Side-chain swaps in a minibinder against a peptidase C39 domain-containing protein

The target is a peptidase C39 domain-containing protein from an Acidobacteriota bacterium.

Target sequence: MTNTVKPSKPPFIKQETPDSCVPACLRMIFAGYGLSVSERELRELCDCTFMGTDALQTVRVAHQYGFLNSAKHTLTINELSAIVSDGNLPIAFLELSLVNGGYAPHAVIVLDVTPFSIAVIDPDVGERLIPREAFLVAWKWRHNLAILVLP

Starting binder sequence: SREEIMDEFADYFVDLMQNEDAGITKEEREELREILKMMLKLAQAGGNPENPKLFKKFQKKFEEFKEKRKKKQ

Backbone model:
Amino acid sequence: MTNTVKPSKPPFIKQETPDSCVPACLRMIFAGYGLSVSERELRELCDCTFMGTDALQTVRVAHQYGFLNSAKHTLTINELSAIVSDGNLPIAFLELSLVNGGYAPHAVIVLDVTPFSIAVIDPDVGERLIPREAFLVAWKWRHNLAILVLP
Amino acid sequence: SREEIMDEFADYFVDLMQNEDAGITKEEREELREILKMMLKLAQAGGNPENPKLFKKFQKKFEEFKEKRKKKQ
């Protein structure tokens, strides 16, 4: 494994549009690495599909900013836990409409995995806890998809 | 453990609900969503893992659902 700089805890920077949860997550992660990029620029670079930004586009954009070891992954919850414990900030793709009664972002930054909850930065509302089993259902619905942004 | 059974249901729910070849009926989908509501209530009560009545109901409904599906196949 290559020795890499770990990001600082990102500031909360709220998504600017209802559809910009992925660009907002990228922006916050980049800020954790000391890189300031506007959401508008990230939305423009990510603007390739009607369905918002998919995982491969997210990785491509991270590569453009020099995060060349970034990739998409299909993970177990234990692998996700190990990644965050090592100081990294994965983006998890979720179907939160299964567990919430309204609109919710399809992507969050994962901060911590505990036996009872997952701590995230929700790009719409900021840091919050998602009950473990709610996270698991919503995440499995999206095939346990995560992106790891790495220099 | 209680968390293992809840995690098992989470997997079962998603696997079955996303399987286009499973032939689940509208009634079965509604039943699964009711069981999901019980699991989510247990998960949200996170500061009260001592709700054994709701857990027993959840577990019973999950096992009954699995048995009914096995008999159909």
């Amino acid at each position: 494994m290559t020795n890499t700089v770990k990001p600082s805890k990102p500031p909360f920077i709220k998504q600017e549009t209802p559809d910009s949860c992925v660009p907002a997550c990228l922006r916050m992660i980049f800020a954790g690495y000391g890189l300031s990029v506007s959401e508008r620029e990230l939305r423009e670079l990510c603007d390739c599909t009607f369905m918002g930004t998919d995982a491969l586009q997210t990785v491509r954009v991270a590569h453009q900013y020099g995060f060349l070891n970034s990739a998409k992954h299909t993970l177990t919850i234990n692998e996700l836990s190990a990644i965050v414990s090592d100081g990294n900030l994965p983006i998890a793709f979720l179907e939160l409409s299964l567990v919430n009664g309204g609109y919710a972002p399809h992507a969050v930054i994962v901060l911590d995995v505990t036996p009872f909850s997952i701590a995230v930065i929700d790009p719409d509302v900021g840091e919050r806890l998602i009950p473990r089993e709610a996270f698991l259902v919503a995440w499995k619905w999206r095939h346990n998809l995560a992106i790891l942004v790495l220099p | 453990s209680r968390e293992e059974i809840m995690d098992e249901f989470a997997d079962y729910f998603v696997d079955l609900m996303q399987n286009e070849d499973a032939g689940i009926t509208k009634e079965e989908r509604e039943e699964l969503r009711e069981i999901l509501k019980m699991m989510l209530k247990l998960a949200q009560a996170g500061g009260n893992p001592e709700n054994p009545k709701l857990f027993k109901k959840f577990q019973k409904k999950f096992e009954e659902f699995k048995e009914k599906r096995k008999k159909k196949q």

All structures and outcomes described here are computed predictions, not laboratory measurements.

The first mutant, Glu3Asn/Gly47Ala, ranks better than the starting binder. In the binder's first helix, Glu3 only grazes target Phe116 and Glu133, and Asn3 stays just as peripheral while also brushing Pro115. In the second helix, Gly47 has no steady target contact, whereas Ala47 rests against target Phe116. Removing a negative charge near Glu133 may ease repulsion, and alanine adds nonpolar surface and suits a helix better than glycine, but the two contributions cannot be separated. Both swaps are carried forward into the parent sequence, the best design so far.

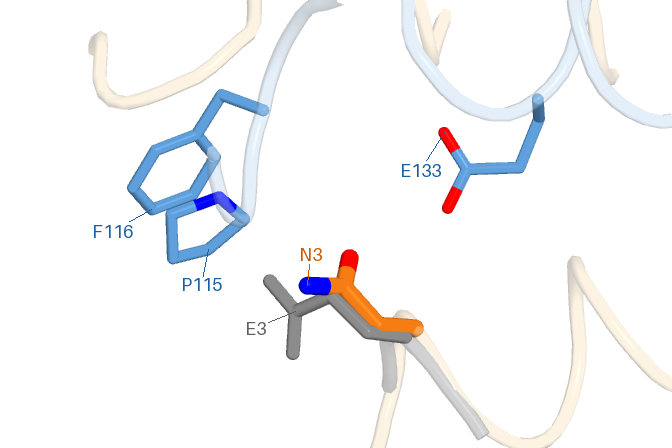
Glu3Asn beside target Pro115, Phe116 and Glu133, with the old side chain in gray, the new one in orange and target residues in blue. These views use one predicted model apiece and draw its polar contacts as dashes; the text follows the consensus of the predictions, so the two can differ.

Met6Arg/Gln18Trp is predicted to bind far worse than the parent sequence. Both positions lie in the binder's first helix, where Met6 packs against target Glu133 and Gln18 lies against target Trp141 and hydrogen bonds to its backbone. The mutant has no reliable bound structure, so its contacts are unknown. Arginine could in principle pair with Glu133, but tryptophan is unlikely to reproduce the hydrogen-bond geometry of a glutamine amide. Neither swap is kept.

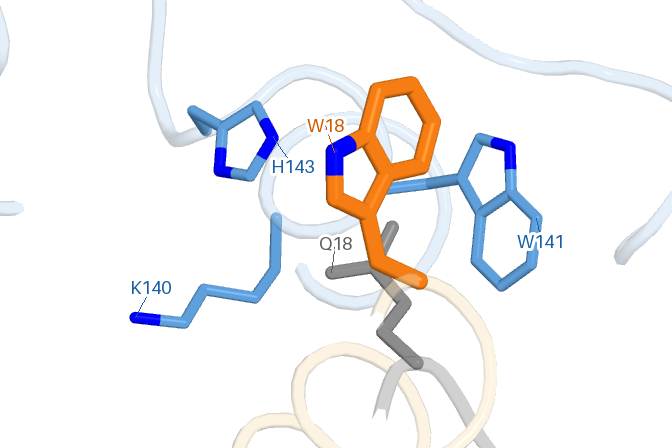
Gln18Trp with target Lys140, Trp141 and His143.

Gln18Glu/Gln44Arg scores far below the parent sequence. The model cannot place this mutant on the target with confidence. Glutamate has nearly the shape of binder Gln18 but lacks its hydrogen-bond donor, which may cost the link to the backbone of target Trp141. Gln44, in the second helix, only skims target Pro131, and arginine there adds length and charge that could also contribute. The parent sequence stands.

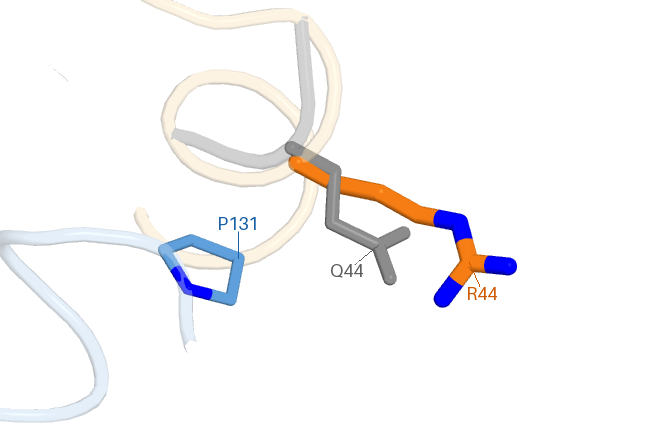
Gln44Arg near target Pro131, with the mutant laid onto the earlier design's pose.

Ala10Val/Gln44Val is a better predicted binder than the parent sequence. Ala10, in the first helix, scarcely reaches target Val137, while Val10 packs against Leu136, Val137 and Lys140. Val44 remains as marginal to target Pro131 as the glutamine was. Nearby contacts shift as well: binder Phe13 now meets target Val137 and Trp141, Ala43 meets Glu133, and Val14 loses contact with Val137. The pattern suggests that valine at position 10 fills a nonpolar gap against the target helix. Both swaps enter the parent sequence.

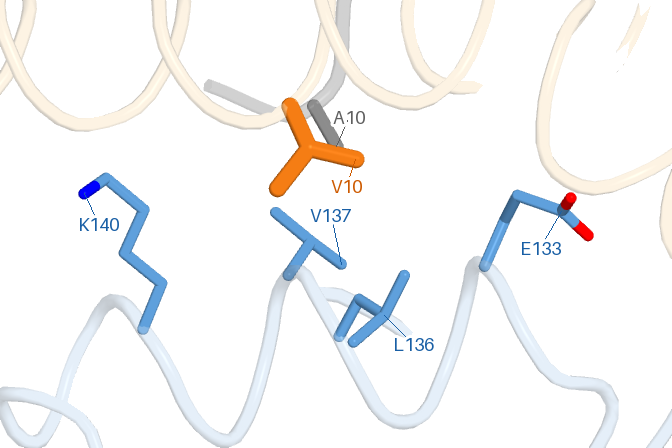
Ala10Val with target Glu133, Leu136, Val137 and Lys140.

With Asp7Glu/Gly46Phe, the design ranks far worse than the parent sequence. Like Asp7, the longer Glu7 in the first helix forms a salt bridge with target Arg132 and sits near the like charge of Glu133, and it also packs against Leu136. Phe46 gives the second helix a contact with target Phe116 that glycine lacks. These added contacts do not explain the decline, and the mutant is set aside.

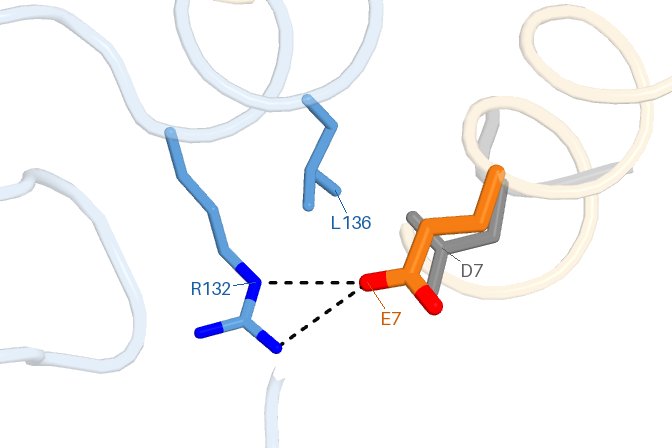
Asp7Glu with target Arg132 and Leu136.

Val14Leu/Lys56Pro is a much poorer predicted binder than the parent sequence. Binder Val14 fits against target Lys140 and Trp141 from the first helix, while Lys56, in the third helix, has no steady target contact. No dependable complex emerges for the mutant. Leucine may be too long for the space valine occupies, and proline may disrupt the third helix, so either swap could be responsible. Both are dropped.

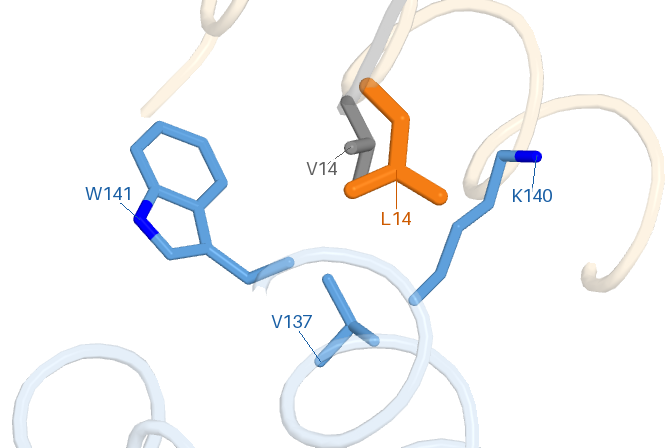
Val14Leu with target Val137, Lys140 and Trp141, with the mutant laid onto the earlier design's pose.

Val44Gln/Pro52Ser ranks about level with the parent sequence. Binder position 44 only brushes target Pro131 with either side chain, and position 52, in a loop, has no lasting target contact as proline or serine. That glutamine can return at little apparent cost suggests that the earlier gain from Ala10Val/Gln44Val came mainly from position 10. The parent sequence is unchanged.

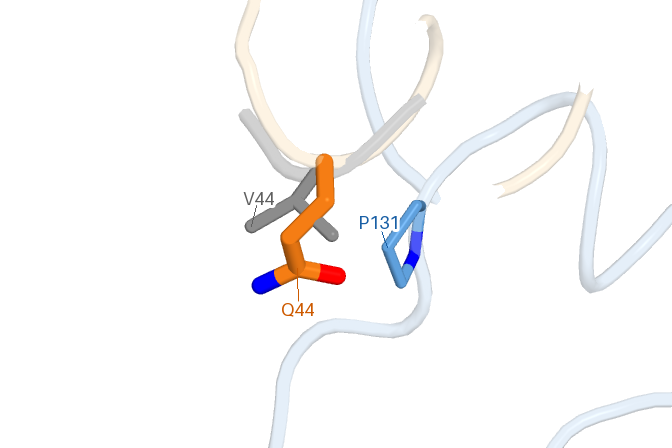
Val44Gln near target Pro131.

The mutant Phe13Met/Val14Ile is predicted to bind much worse than the parent sequence. In the first helix, the ring of Phe13 lies against target Val137 and Trp141, whereas Met13 only grazes Val137. Ile14 retains the contacts that valine makes with target Lys140 and Trp141. Loss of the broad, rigid aromatic face is a plausible cause, although the extra bulk at position 14 may matter too. Neither swap is carried forward.

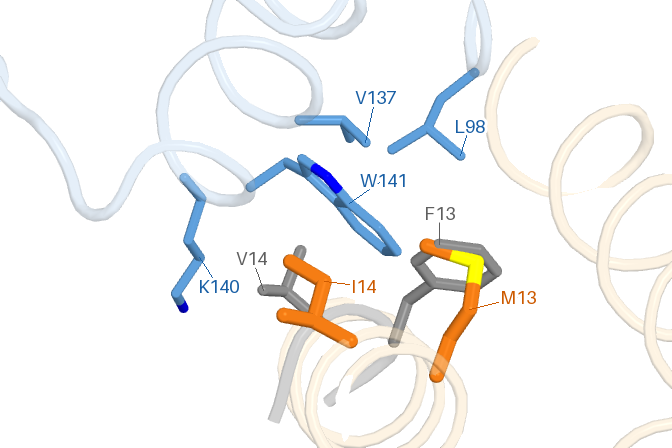
Phe13Met/Val14Ile with target Leu98, Val137, Lys140 and Trp141.

Leu16Val/Val44Gln leaves predicted binding essentially unchanged from the parent sequence. Although binder position 16 is in the first helix, neither leucine nor valine there makes steady contact with the target. Gln44 again just skims target Pro131, supporting the view that this position accepts either valine or glutamine. The parent sequence is retained.

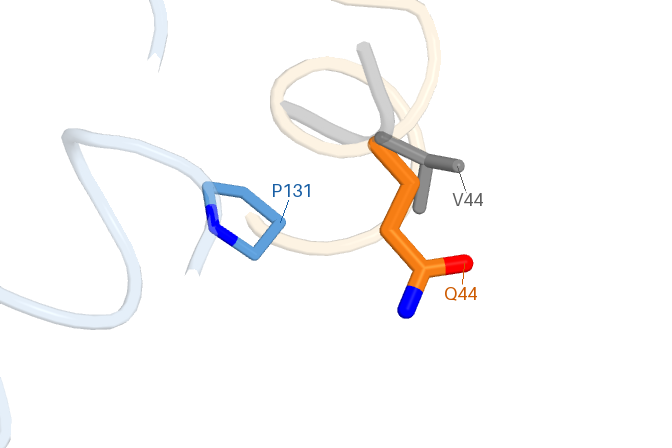
Val44Gln beside target Pro131.

Asp11Glu/Lys68Arg scores about the same as the parent sequence. Asp11, in the first helix, forms a salt bridge with target Lys140, and Glu11 preserves it while adding some packing against the same lysine. Position 68, in the third helix, stays clear of the target. Both swaps conserve charge, and the long, flexible lysine can apparently reach either acid. They are not adopted.

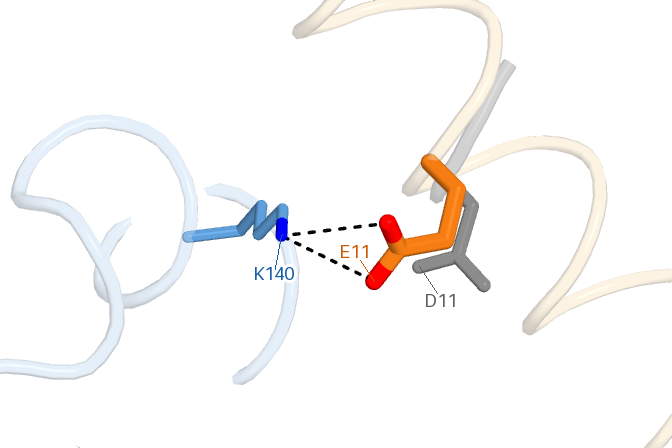
Asp11Glu with target Lys140.

Val14Leu/Ala43Val ranks far worse than the parent sequence. Binder Val14 sits against target Lys140 and Trp141, and Ala43, in the second helix, sits against Glu133. With both enlarged, the model finds no trustworthy binding arrangement. Crowding is a reasonable inference, and it fits the other mutants with leucine or isoleucine at position 14, though none changes that position alone. The swaps are discarded.

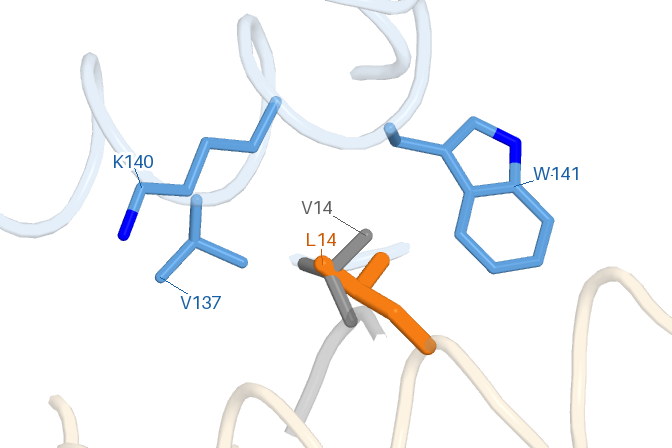
Val14Leu with target Val137, Lys140 and Trp141.

Phe13Leu/Gln18His scores well below the parent sequence, by a large margin. Its placement on the target is too uncertain to assign contacts. Leucine removes the binder's aromatic ring from target Val137 and Trp141, and histidine, though able to hydrogen bond, is shorter and more rigid than the glutamine that reaches the Trp141 backbone. Both swaps therefore probably disturb the binder's hold on the same tryptophan. The parent sequence stays.

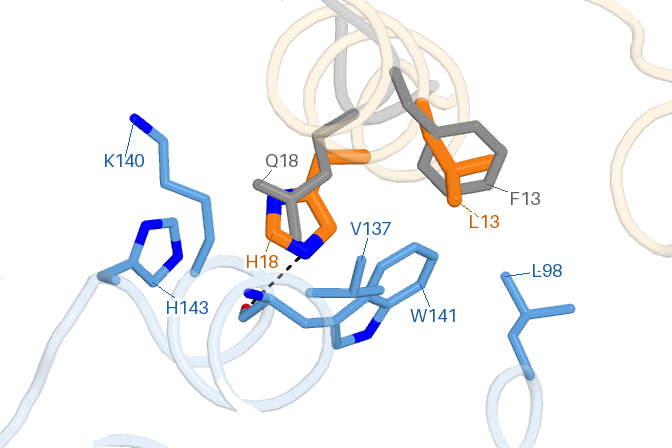
Phe13Leu/Gln18His with target Leu98, Val137, Lys140, Trp141 and His143.

Pro49Gly/Leu54Asp is predicted to bind better than the parent sequence. Both positions lie in the loop after the binder's second helix, and neither has a steady target contact before or after the swaps. Nearby, binder Ala47 gains a contact with target Pro131. A more flexible, more polar loop may let the end of that helix settle against the target, but this is an indirect inference and cannot be assigned to either swap. The mutant becomes the parent sequence.

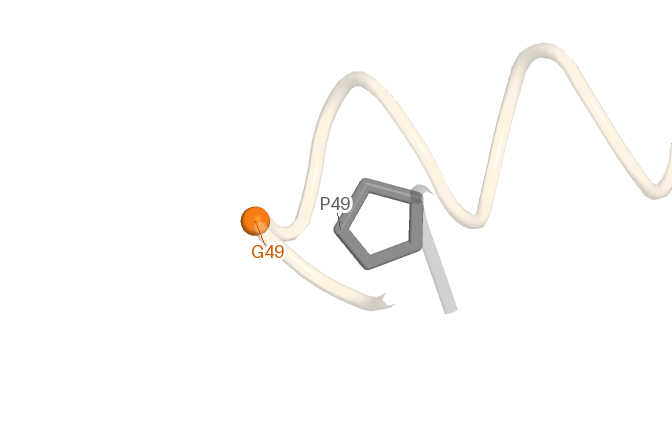
Pro49Gly, with the old binder laid onto the new pose and no target residue close enough to be drawn.

Val10Tyr/Ala43His is a far poorer predicted binder than the parent sequence. In the parent, binder Val10 nestles against target Leu136 and Val137, and Ala43 against Glu133. The mutant yields no convincing complex. Each swap puts a ring where a small side chain lies close to the target helix, which probably holds the two surfaces apart. Neither is kept.

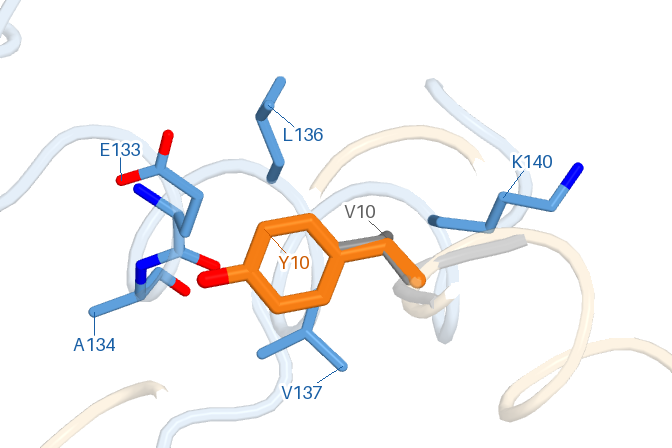
Val10Tyr with target Glu133, Ala134, Leu136, Val137 and Lys140, with the mutant laid onto the earlier design's pose.

For Leu36Phe/Gly46Pro, the result is a design that scores below the parent sequence. In the second helix, Phe36 keeps the leucine's contact with target Val137 and extends to Leu98, while Pro46 loses the glycine's faint contact with Phe116. Binder Arg2 gains a salt bridge with target Glu133, Val14 meets Val137, and Val44 takes up packing against Pro131 as Ala47 loses it. Proline may distort the end of the helix, or the larger ring may shift the fit, enough to outweigh the new contacts. The swaps are not carried forward.

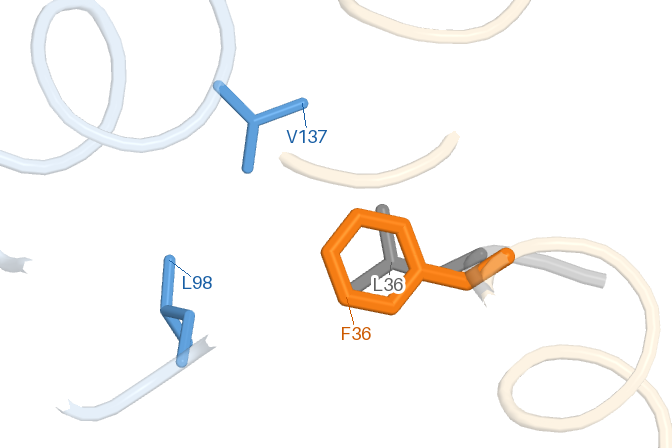
Leu36Phe with target Leu98 and Val137.

Val10Trp/Met39Asn is predicted to bind far worse than the parent sequence. No reliable bound structure is obtained. Tryptophan, like tyrosine, is probably too large for the space binder Val10 fills beside target Leu136 and Val137. In the second helix, the short, polar Asn39 is also unlikely to replace the packing of Met39 against target Glu133. The parent sequence is kept.

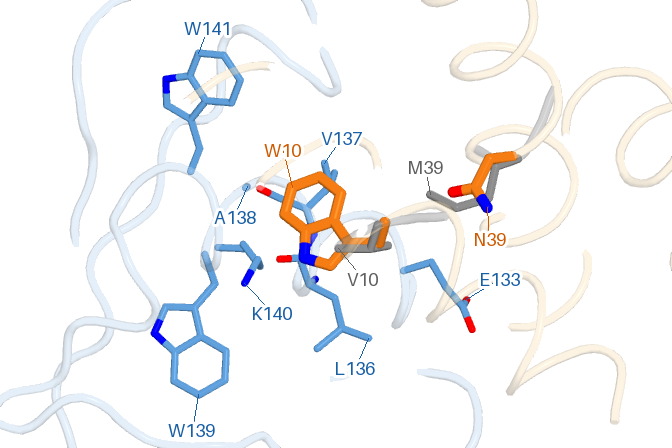
Val10Trp/Met39Asn with target Glu133, Leu136, Val137, Ala138, Trp139, Lys140 and Trp141, with the mutant laid onto the earlier design's pose.

The best design overall carries Glu3Asn/Ala10Val/Gln44Val/Gly47Ala/Pro49Gly/Leu54Asp. It ranks far better than the starting binder, and its interface is modelled with confidence.

Final binder sequence: SRNEIMDEFVDYFVDLMQNEDAGITKEEREELREILKMMLKLAVAGANGENPKDFKKFQKKFEEFKEKRKKKQ

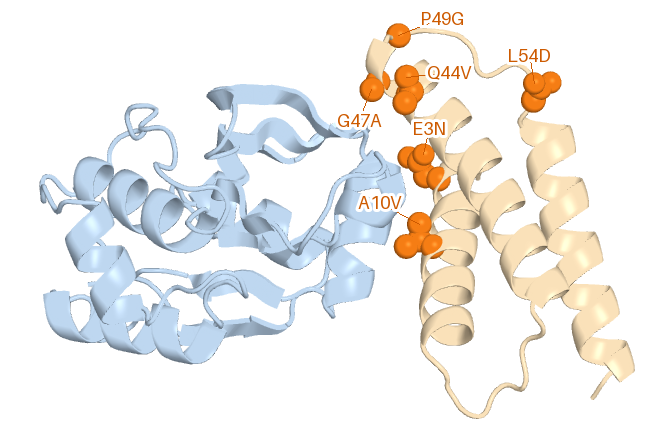
The final complex, with the target in pale blue, the binder in pale orange and the side chains that differ from the start as orange spheres.

The predictions favor a binder whose first two helices fit closely around the target helix running from Arg132 to Trp141. Nonpolar side chains of matched size form the center: binder Val10 against target Leu136 and Val137, Phe13 and Leu36 against Val137, Val14 and Met17 against Trp141, and Leu40 against Val99 and Ala134. Binder Met6, Met39 and the small Ala43 lie against target Glu133, and Ala47 meets Pro131. Polar contacts flank this core, with binder Asp7 pairing with target Arg132, Asp15 and either acid at position 11 pairing with Lys140, and the Gln18 amide bonding to the Trp141 backbone. Binder positions 16, 52 and 68 tolerate the swaps tried, position 44 accepts valine or glutamine, and the loop is favored with Gly49 and Asp54 together.

Because the swaps come in pairs, the cautions are inferences. The predictions argue against aromatic rings at binder position 10, larger side chains at 14 and 43, replacement of Phe13 or Gln18, and proline within the helices. Mutants replacing Gly46 also rank worse despite gaining contacts, so a close fit appears to count for more than extra contact with this target.